# Nanobody variants against an Algibacter DUF922 protein

The target is a DUF922 domain-containing protein from Algibacter.

Target sequence: MIKILAFLFCTISFQTGEAVISWEDGYKLSWSDFKGKPKQNSGAVAETASGISFGFSVKELNSNIVSYTTEVHAYFSVEKSWFHKDKASDYILEHEQLHFDITELFARKFRKEIAQQKVSNDIKAKLKVIYKKHVTDLGMMQKRYDAETDHSKKIDAQQRWQLFIKKELDKLSKFKLIE

Starting nanobody, numbered sequentially: EVQLVESGGGVVQPGGSLRLSCAASGFTFKNFGMHWVRQAPGKGPEWVSSIGQLGKVILYADSVKGRFTISRDNSKNTLYLQMNSLRPEDTALYYCARTGGPVILDEDTPEGIDYSSQGTLVTVSS

The two are predicted to dock like this:
């Protein structure tokens, strides 16, 4: 009687979330991580889909927020990232890796700005605004990176970007996630 | 293949305690936020609790705050729910679920929750 309805409800709710890889010091992407369907009409050899996930909880006392905790992760989307097998190379993989490193850079920038905030009853709204700002700025840098390197075709620009992002990550090494 | 297997359910009197476990396999457990969801007989699913990838962000439904504790052990690929001071209205089938991707976890709008298991039955009765 009621068991059929409960079972159908479980079946309807049974779906997997997006397959992701969190950025970790020491883990480098491989082409086996790119499982998305290649775009047929693009000039691109590969595409990295990455973003920042943000978790946040508060502690309340008498309807006032007295503390909060956050988790911020740079993630790589396995199912939305793709490449053309016949054109892939180690050089192109390094270009795609830097897209993910840029995402980690903005995760660290976000963690830094979170650490500067004061607890307040409007902290939830403030953190969401700060998140949106960093997501916007991340998108702008990702676009600039591809424009200046001509999607990996300009070797000198690629090398300058790799050094630049390494330096910026090192400046923010304090805000790397510690296992 | 992705698998989530719950255990630890059973019959308990009001005021009693149970500890649920959820063993994960087929995916990199530490990369996902995790959730407990329950479904009482004749009712829709109800979110219970969520925990971030590092175990630092923890959220509870108002109905369980102070009584339930979510935790995870990433070295064992296992999610836990310690349920204390159990009440008859806690009677339900309990599921664990994972999430990932671009989600914001907060008490107001838990997003990206998948119910990917058979669940374990908890019955609280005199």
């Amino acid at each position: 009687m009621i068991k059929i309805l409960a079972f159908l409800f479980c079946t309807i709710s049974f779906q997997t979330g997006e397959a992701v890889i969190s950025w970790e010091d020491g883990y480098k992407l491989s082409w086996s991580d790119f499982k998305g369907k290649p775009k047929q009409n693009s000039g691109a050899v590969a595409e990295t889909a990455s973003g920042i996930s943000f978790g946040f909880s508060v502690k309340e006392l008498n309807s006032n927020i007295v503390s909060y905790t956050t988790e911020v992760h740079a993630y790589f989307s396995v199912e939305k990232s793709w490449f053309h097998k016949d054109k892939a190379s180690d050089y192109i993989l390094e270009h795609e890796q830097l897209h993910f490193d840029i995402t980690e850079l903005f995760a660290r920038k976000f963690r830094k700005e979170i650490a500067q905030q004061k607890v307040s009853n409007d902290i939830k709204a403030k953190l969401k605004v700060i998140y949106k700002k960093h997501v916007t700025d991340l998108g702008m840098m990702q676009k600039r990176y591809d424009a200046e390197t001509d999607h990996s075709k300009k070797i000198d620009a690629q090398q300058r970007w790799q050094l630049f992002i390494k330096k910026e990550l090192d400046k923010l090494s304090k805000f790397k996630l510690i296992e | 293949e992705v698998q989530l297997v719950e255990s630890g359910g059973g019959v308990v009197q009001p005021g009693g305690s149970l500890r649920l476990s959820c063993a994960a396999s087929g995916f990199t457990f530490k990369n996902f936020g995790m959730h407990w969801v329950r479904q009482a007989p004749g009712k829709g699913p109800e979110w219970v609790s969520s925990i971030g990838q590092l175990g630092k962000v923890i959220l509870y439904a108002d109905s369980v705050k102070g009584r339930f504790t979510i935790s995870r052990d990433n070295s064992k690929n296992t999610l836990y729910l310690q349920m204390n001071s159990l009440r008859p209205e806690d009677t339900a089938l309990y599921y664990c679920a994972r999430t990932g991707g671009p989600v914001i976890l907060d008490e107001d709008t838990p997003e990206g929750i998948d119910y990917s298991s058979q669940g374990t039955l908890v019955t609280v009765s005199s």

Every structure and every effect on binding described here comes from computation rather than experiment.

## 1. P102V and D114Q

Problem: How do the CDR3 mutations P102V and D114Q affect the starting design?

Solution: Predicted binding is far weaker. Originally, P102 rests against target Y75, and D114 hydrogen-bonds to the target's G17 backbone. The variant cannot be placed reliably, leaving the cause unclear. The start remains the working design.

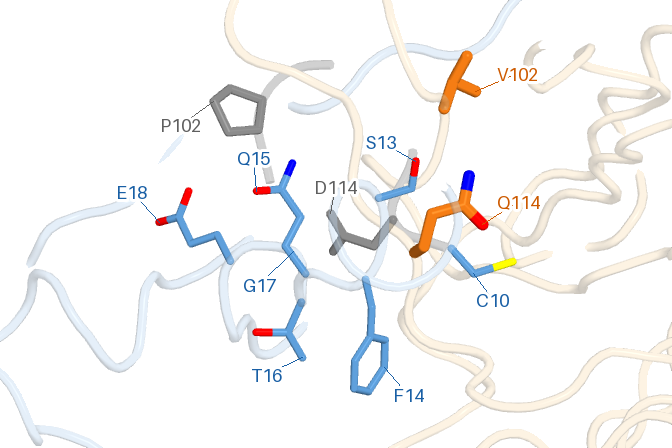
P102V and D114Q overlaid on the earlier pose near target S13 to E18, with old side chains gray, new ones orange and target residues blue. In every panel, a dashed line is a polar contact in that particular model; the text follows the consensus of the predictions, so the two can differ.

## 2. Q53L and L54S

Problem: What follows from Q53L and L54S in CDR2?

Solution: The variant underperforms in silico, with no dependable pose, and is dropped. Q53 normally lies against target H73, and L54 against target E71, H73 and L177. Serine may be too small and polar to replace that leucine, though Q53L could also contribute.

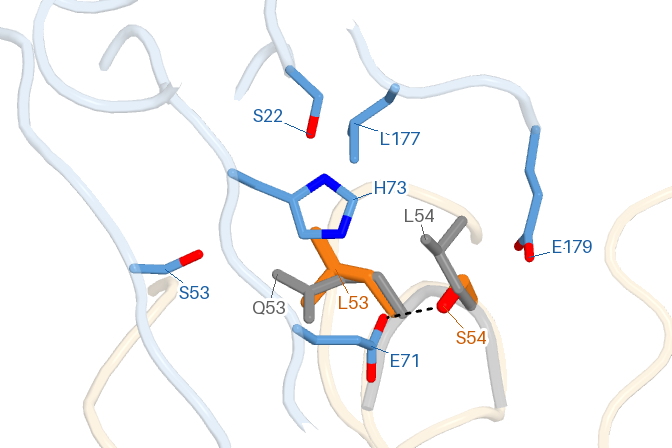
Q53L and L54S near target E71, H73 and L177.

## 3. V57R and I104Q

Problem: How does V57R in CDR2 fare alongside I104Q in CDR3?

Solution: The pair is computed to be highly unfavorable and is discarded. In the working design, V57 nestles against target G55, F56, T70 and E71, while I104 meets target F54 and Y131. Polar replacements probably suit these partly aromatic patches poorly, but the variant's placement is uncertain.

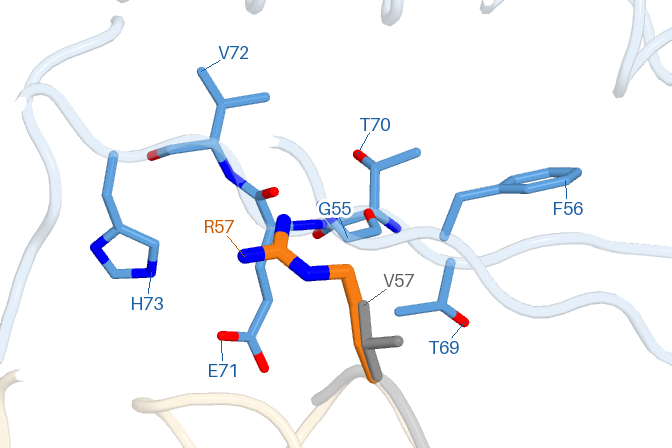
V57R overlaid on the earlier pose beside target G55, F56, T70 and E71.

## 4. F32Y

Problem: What does F32Y do in CDR1?

Solution: Predicted binding is stronger, and F32Y enters the working design. The pose shifts, yet the ring stays against target V20 and the tyrosine adds a hydrogen bond to that residue's backbone. Gaining a polar contact without sacrificing packing likely explains the benefit.

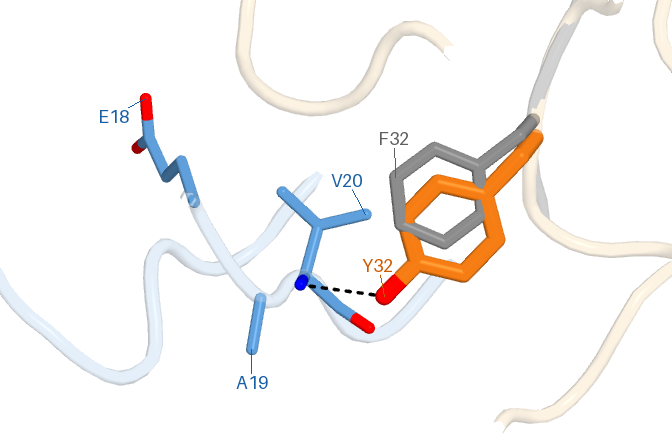
F32Y beside target E18, A19 and V20.

## 5. S50F and Q53I

Problem: What happens with S50F at the edge of CDR2 and Q53I within it?

Solution: This is a far poorer predicted binder, lacking a credible pose, and is set aside. In the working design, Q53 hydrogen-bonds to target H73 and Y75, which isoleucine's side chain cannot do. S50 only grazes target F9, and a bulky ring there might cause crowding.

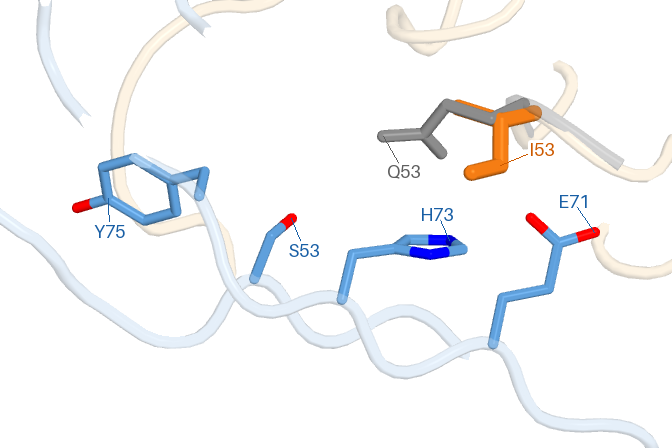
Q53I near target E71, H73 and Y75.

## 6. V57I and D106W

Problem: Do V57I in CDR2 and D106W in CDR3 help or hurt?

Solution: They greatly underperform in silico, and neither is kept. Tryptophan cannot reproduce D106's salt bridge to target K128, and isoleucine adds bulk where V57 meets the target's strands. With no trustworthy pose, either explanation is tentative.

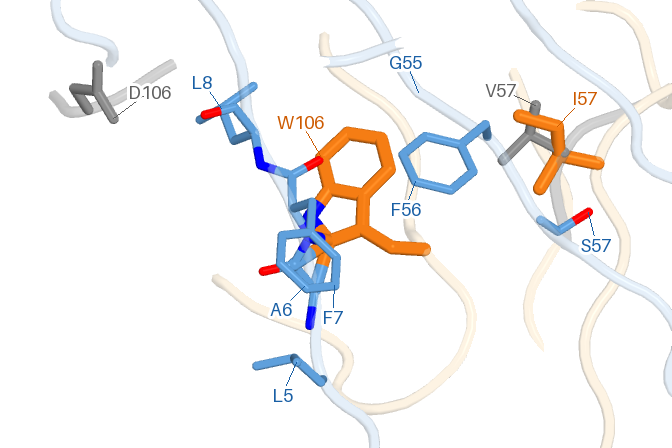
V57I and D106W with target L5 to L8 and G55 to S57.

## 7. G52S and G112I

Problem: What comes of replacing two glycines, through G52S in CDR2 and G112I in CDR3?

Solution: The variant outperforms in silico and becomes the working design. S52 touches and hydrogen-bonds to target E71, which glycine scarcely reached, while I112 gains contact with target Q15. As the pose shifts, backbone hydrogen bonds form from binder K56 to target T69 and from binder I113 to target S13, while binder G55 and V57 lose theirs to E71. Both new side chains may fill unused space, so neither earns sole credit.

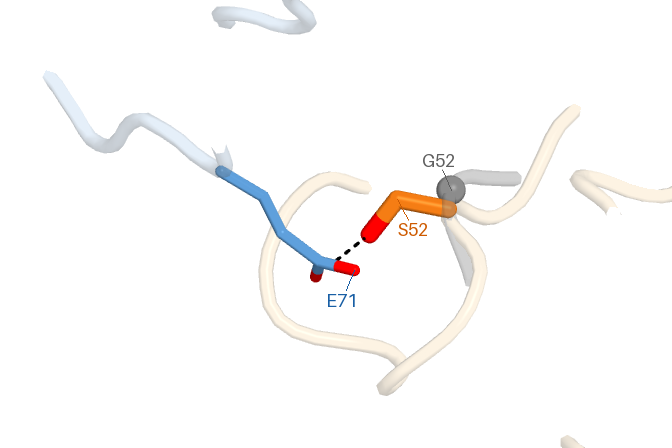
G52S beside target E71.

## 8. Q53R and L54R

Problem: How does CDR2 respond to Q53R and L54R?

Solution: Predicted binding is much weaker, no convincing pose emerges, and the working design stands. Target E71 and E179 are acidic, but L54 also lies against target H73 and L177. Hydrophobic fit may matter more here than opposite charge.

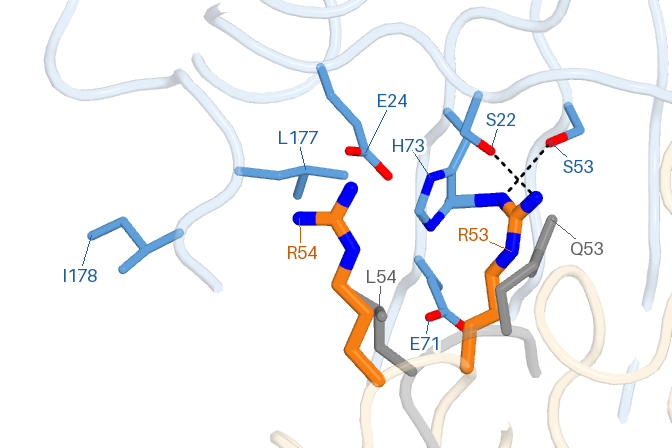
Q53R and L54R near target E24, E71, H73 and L177.

## 9. Y32H and D114Y

Problem: What is the effect of Y32H in CDR1 with D114Y in CDR3?

Solution: The combination is computed to be unfavorable and is dropped. H32 contacts target A19 and V20 but lacks tyrosine's hydrogen bond. Y114 meets target F7, giving up aspartate's bond to the target's E18 backbone. The shifted pose adds contacts at binder N31 and G100 but loses others at I112 and I113, apparently a poor exchange.

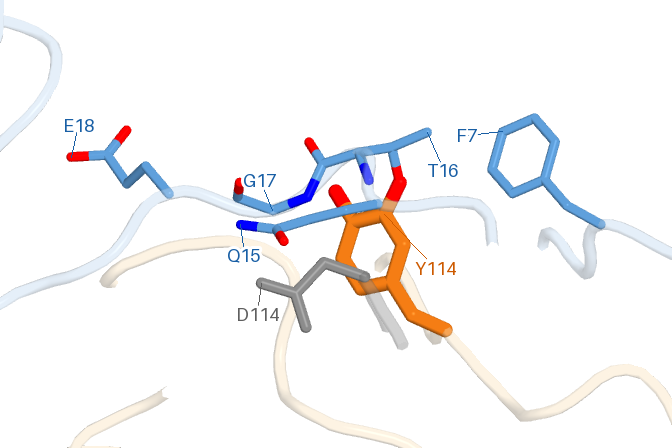
D114Y with target F7, G17 and E18.

## 10. Q53H and P102F

Problem: How do Q53H in CDR2 and P102F in CDR3 perform?

Solution: They give a poorer predicted binder and are not retained. H53 preserves glutamine's contacts with target E71 and H73. F102, however, leaves target Y75 and only brushes target S53 and F54. The pose moves, costing contacts at binder D106 and I113, which suggests trouble in CDR3.

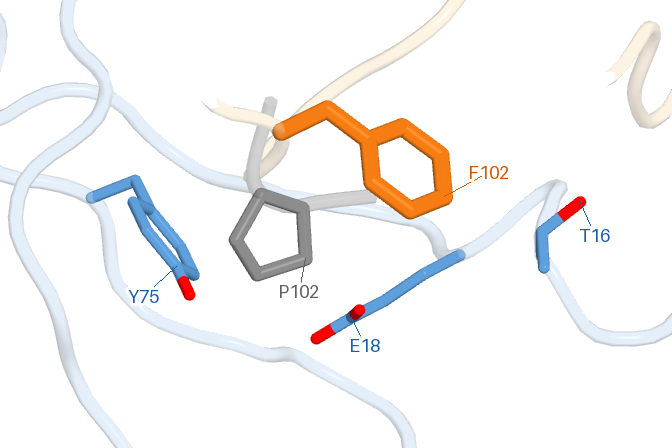
P102F near target T16, E18 and Y75.

## 11. G100L and D106S

Problem: What changes when CDR3 carries G100L and D106S?

Solution: Predicted binding is weaker, so neither stays. S106 still touches target F56 but loses the salt bridge to target K128. L100 trades a backbone hydrogen bond with target Q15 for packing, while binder I112 loses contact with Q15. The missing polar interactions are plausible causes.

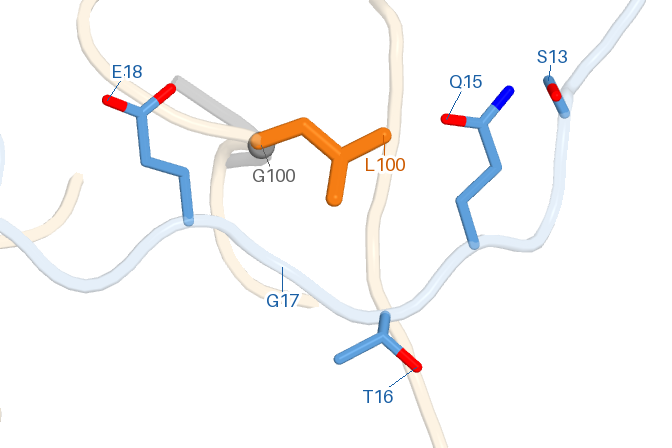
G100L beside target Q15 to E18.

## 12. L54D and R98E

Problem: What results from L54D in CDR2 and R98E at the base of CDR3?

Solution: The variant underperforms severely in silico, has no reliable placement and is discarded. Aspartate would replace leucine's packing with a negative charge near target E71 and E179. R98 only skims target G17 and E18, but glutamate there might add further repulsion.

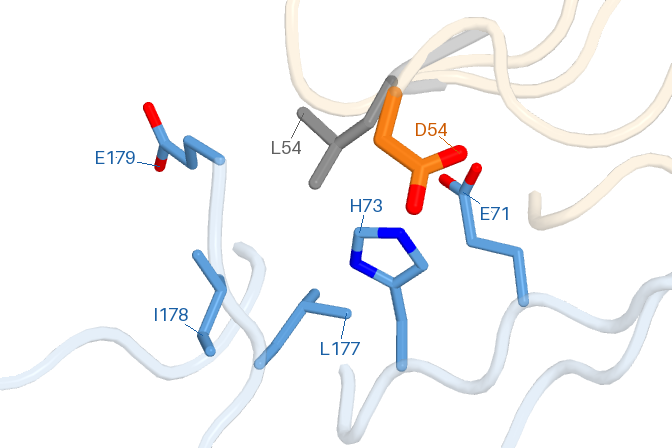
L54D overlaid on the earlier pose near target E71, H73, L177 and E179.

## 13. T109N and D114E

Problem: How do the conservative CDR3 mutations T109N and D114E fare?

Solution: They are computed to be unfavorable and are left out. N109 loses threonine's marginal contact with target K128. E114 rests on target T16 instead of bonding to the target's E18 backbone, and the shifted pose breaks binder I113's bond to target S13. Aspartate's length may matter as well as its charge.

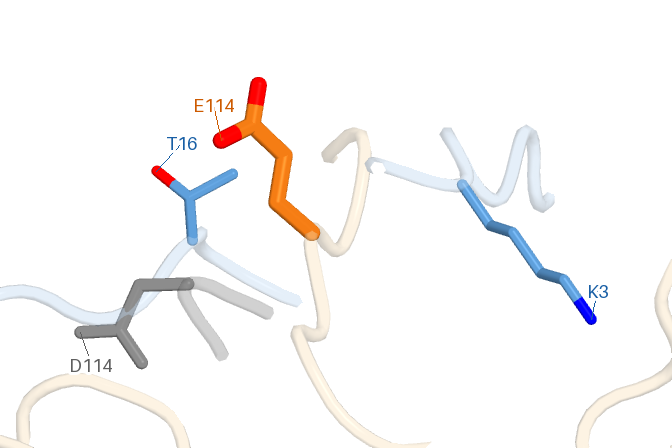
D114E near target K3 and T16, with the old binder overlaid on the new pose.

## 14. V57I and P110R

Problem: What if V57I in CDR2 accompanies P110R in CDR3?

Solution: The result is a poorer predicted binder, leaving the working design unchanged. I57 additionally reaches target T69 and E71, and R110 meets target F7, whereas proline hardly touched target T11. However, the pose shifts and binder K56, I112 and I113 lose contacts, perhaps outweighing those gains.

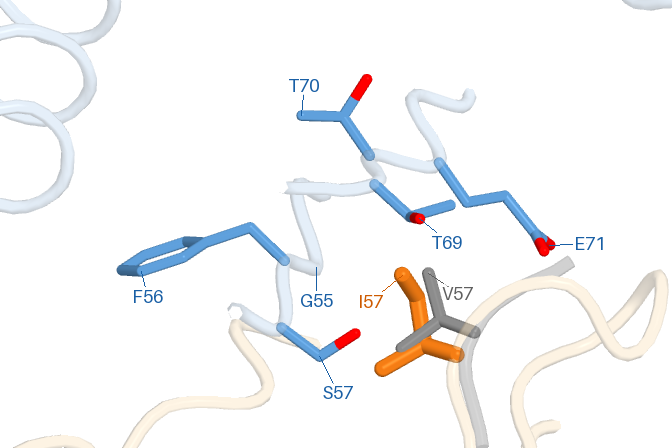
V57I among target G55, F56 and T69 to E71.

## 15. E107L and P110H

Problem: What do E107L and P110H do in CDR3?

Solution: Predicted binding is far weaker, and both are dropped. E107 and P110 lightly touch target K124 and T11, respectively, while their replacements hold no lasting contact. Binder D106, I112 and I113 also lose contacts as the pose moves. Altered loop shape or lost charge attraction could be responsible.

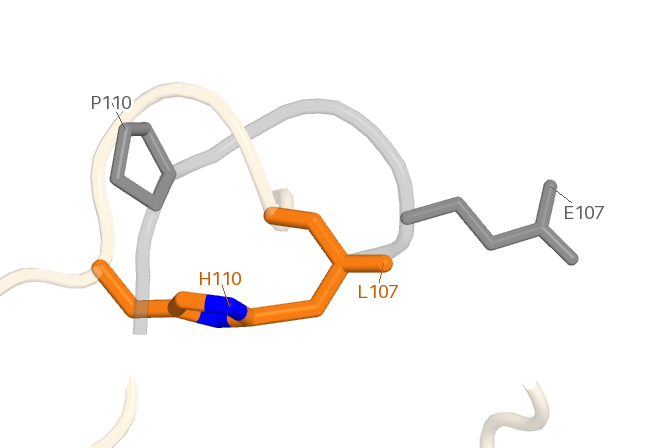
E107L and P110H, with the old binder overlaid on the new pose and no target residue near enough to draw.

## 16. L105R and D108Y

Problem: How does CDR3 respond to L105R and D108Y?

Solution: The pair is computed to be strongly unfavorable and is not kept. L105's backbone pairs with the target strand at F54 and F56, and D108 forms a salt bridge with target K124. Both interactions vanish in the shifted pose, where R105 merely grazes target Y75. Side-chain changes can apparently unseat backbone pairing.

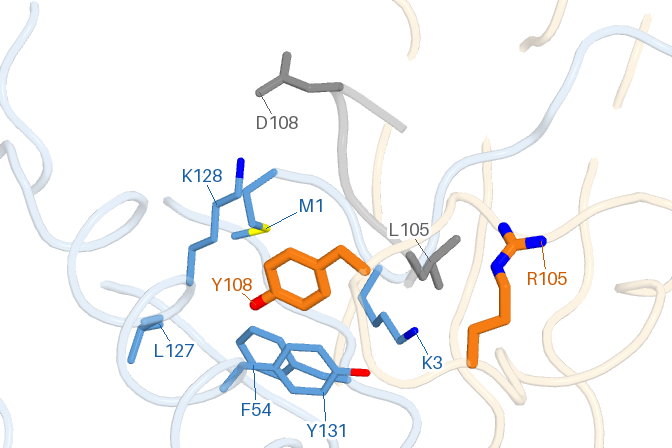
L105R and D108Y with target F54, K128 and Y131.

## 17. P102L and I113F

Problem: What follows from P102L and I113F in CDR3?

Solution: This is a better predicted binder, and both mutations are kept. L102 settles against target S53, whereas proline lay on target Y75. F113 loses isoleucine's packing with target I12 and F14 and its backbone bonds to target S13 and Q15. These contacts do not readily explain the improvement.

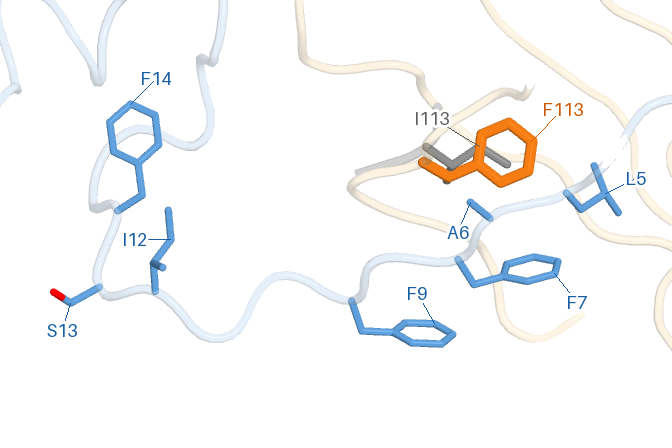
I113F with target F9, I12, S13 and F14.

## What the predictions favor

The best design carries F32Y, G52S, P102L, G112I and I113F. It far outperforms the start in silico, with a confidently predicted interface.

Final sequence: EVQLVESGGGVVQPGGSLRLSCAASGFTFKNYGMHWVRQAPGKGPEWVSSISQLGKVILYADSVKGRFTISRDNSKNTLYLQMNSLRPEDTALYYCARTGGLVILDEDTPEIFDYSSQGTLVTVSS

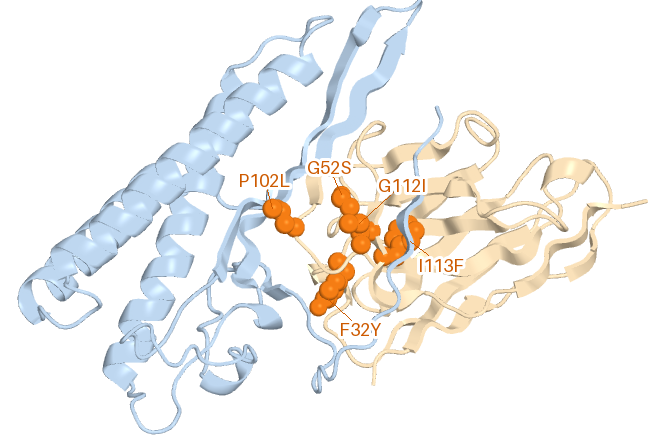
The final complex, with the target pale blue, the binder pale orange and side chains differing from the start as orange spheres.

The predictions favor a binder that grips the target's strands, with CDR3's V103 and L105 pairing backbones at target F54 and F56. Hydrophobic L54, V57, L102 and I104 supply packing. Hydroxyl groups appear to suit binder positions 32 and 52: tyrosine for the target's V20 backbone and serine for target E71. Charges complete the modelled interface, with binder K30 facing target E24 and E179, and binder D106 and E107 facing the target's helical K128 and K124.

The predictions disfavor polar or charged replacements at binder positions 54, 104 and 105, larger residues at 57, loss of the acids at 106 to 108, and the substitutions tried at Q53 and D114. Only F32Y is tested alone, so the other preferences remain inferences.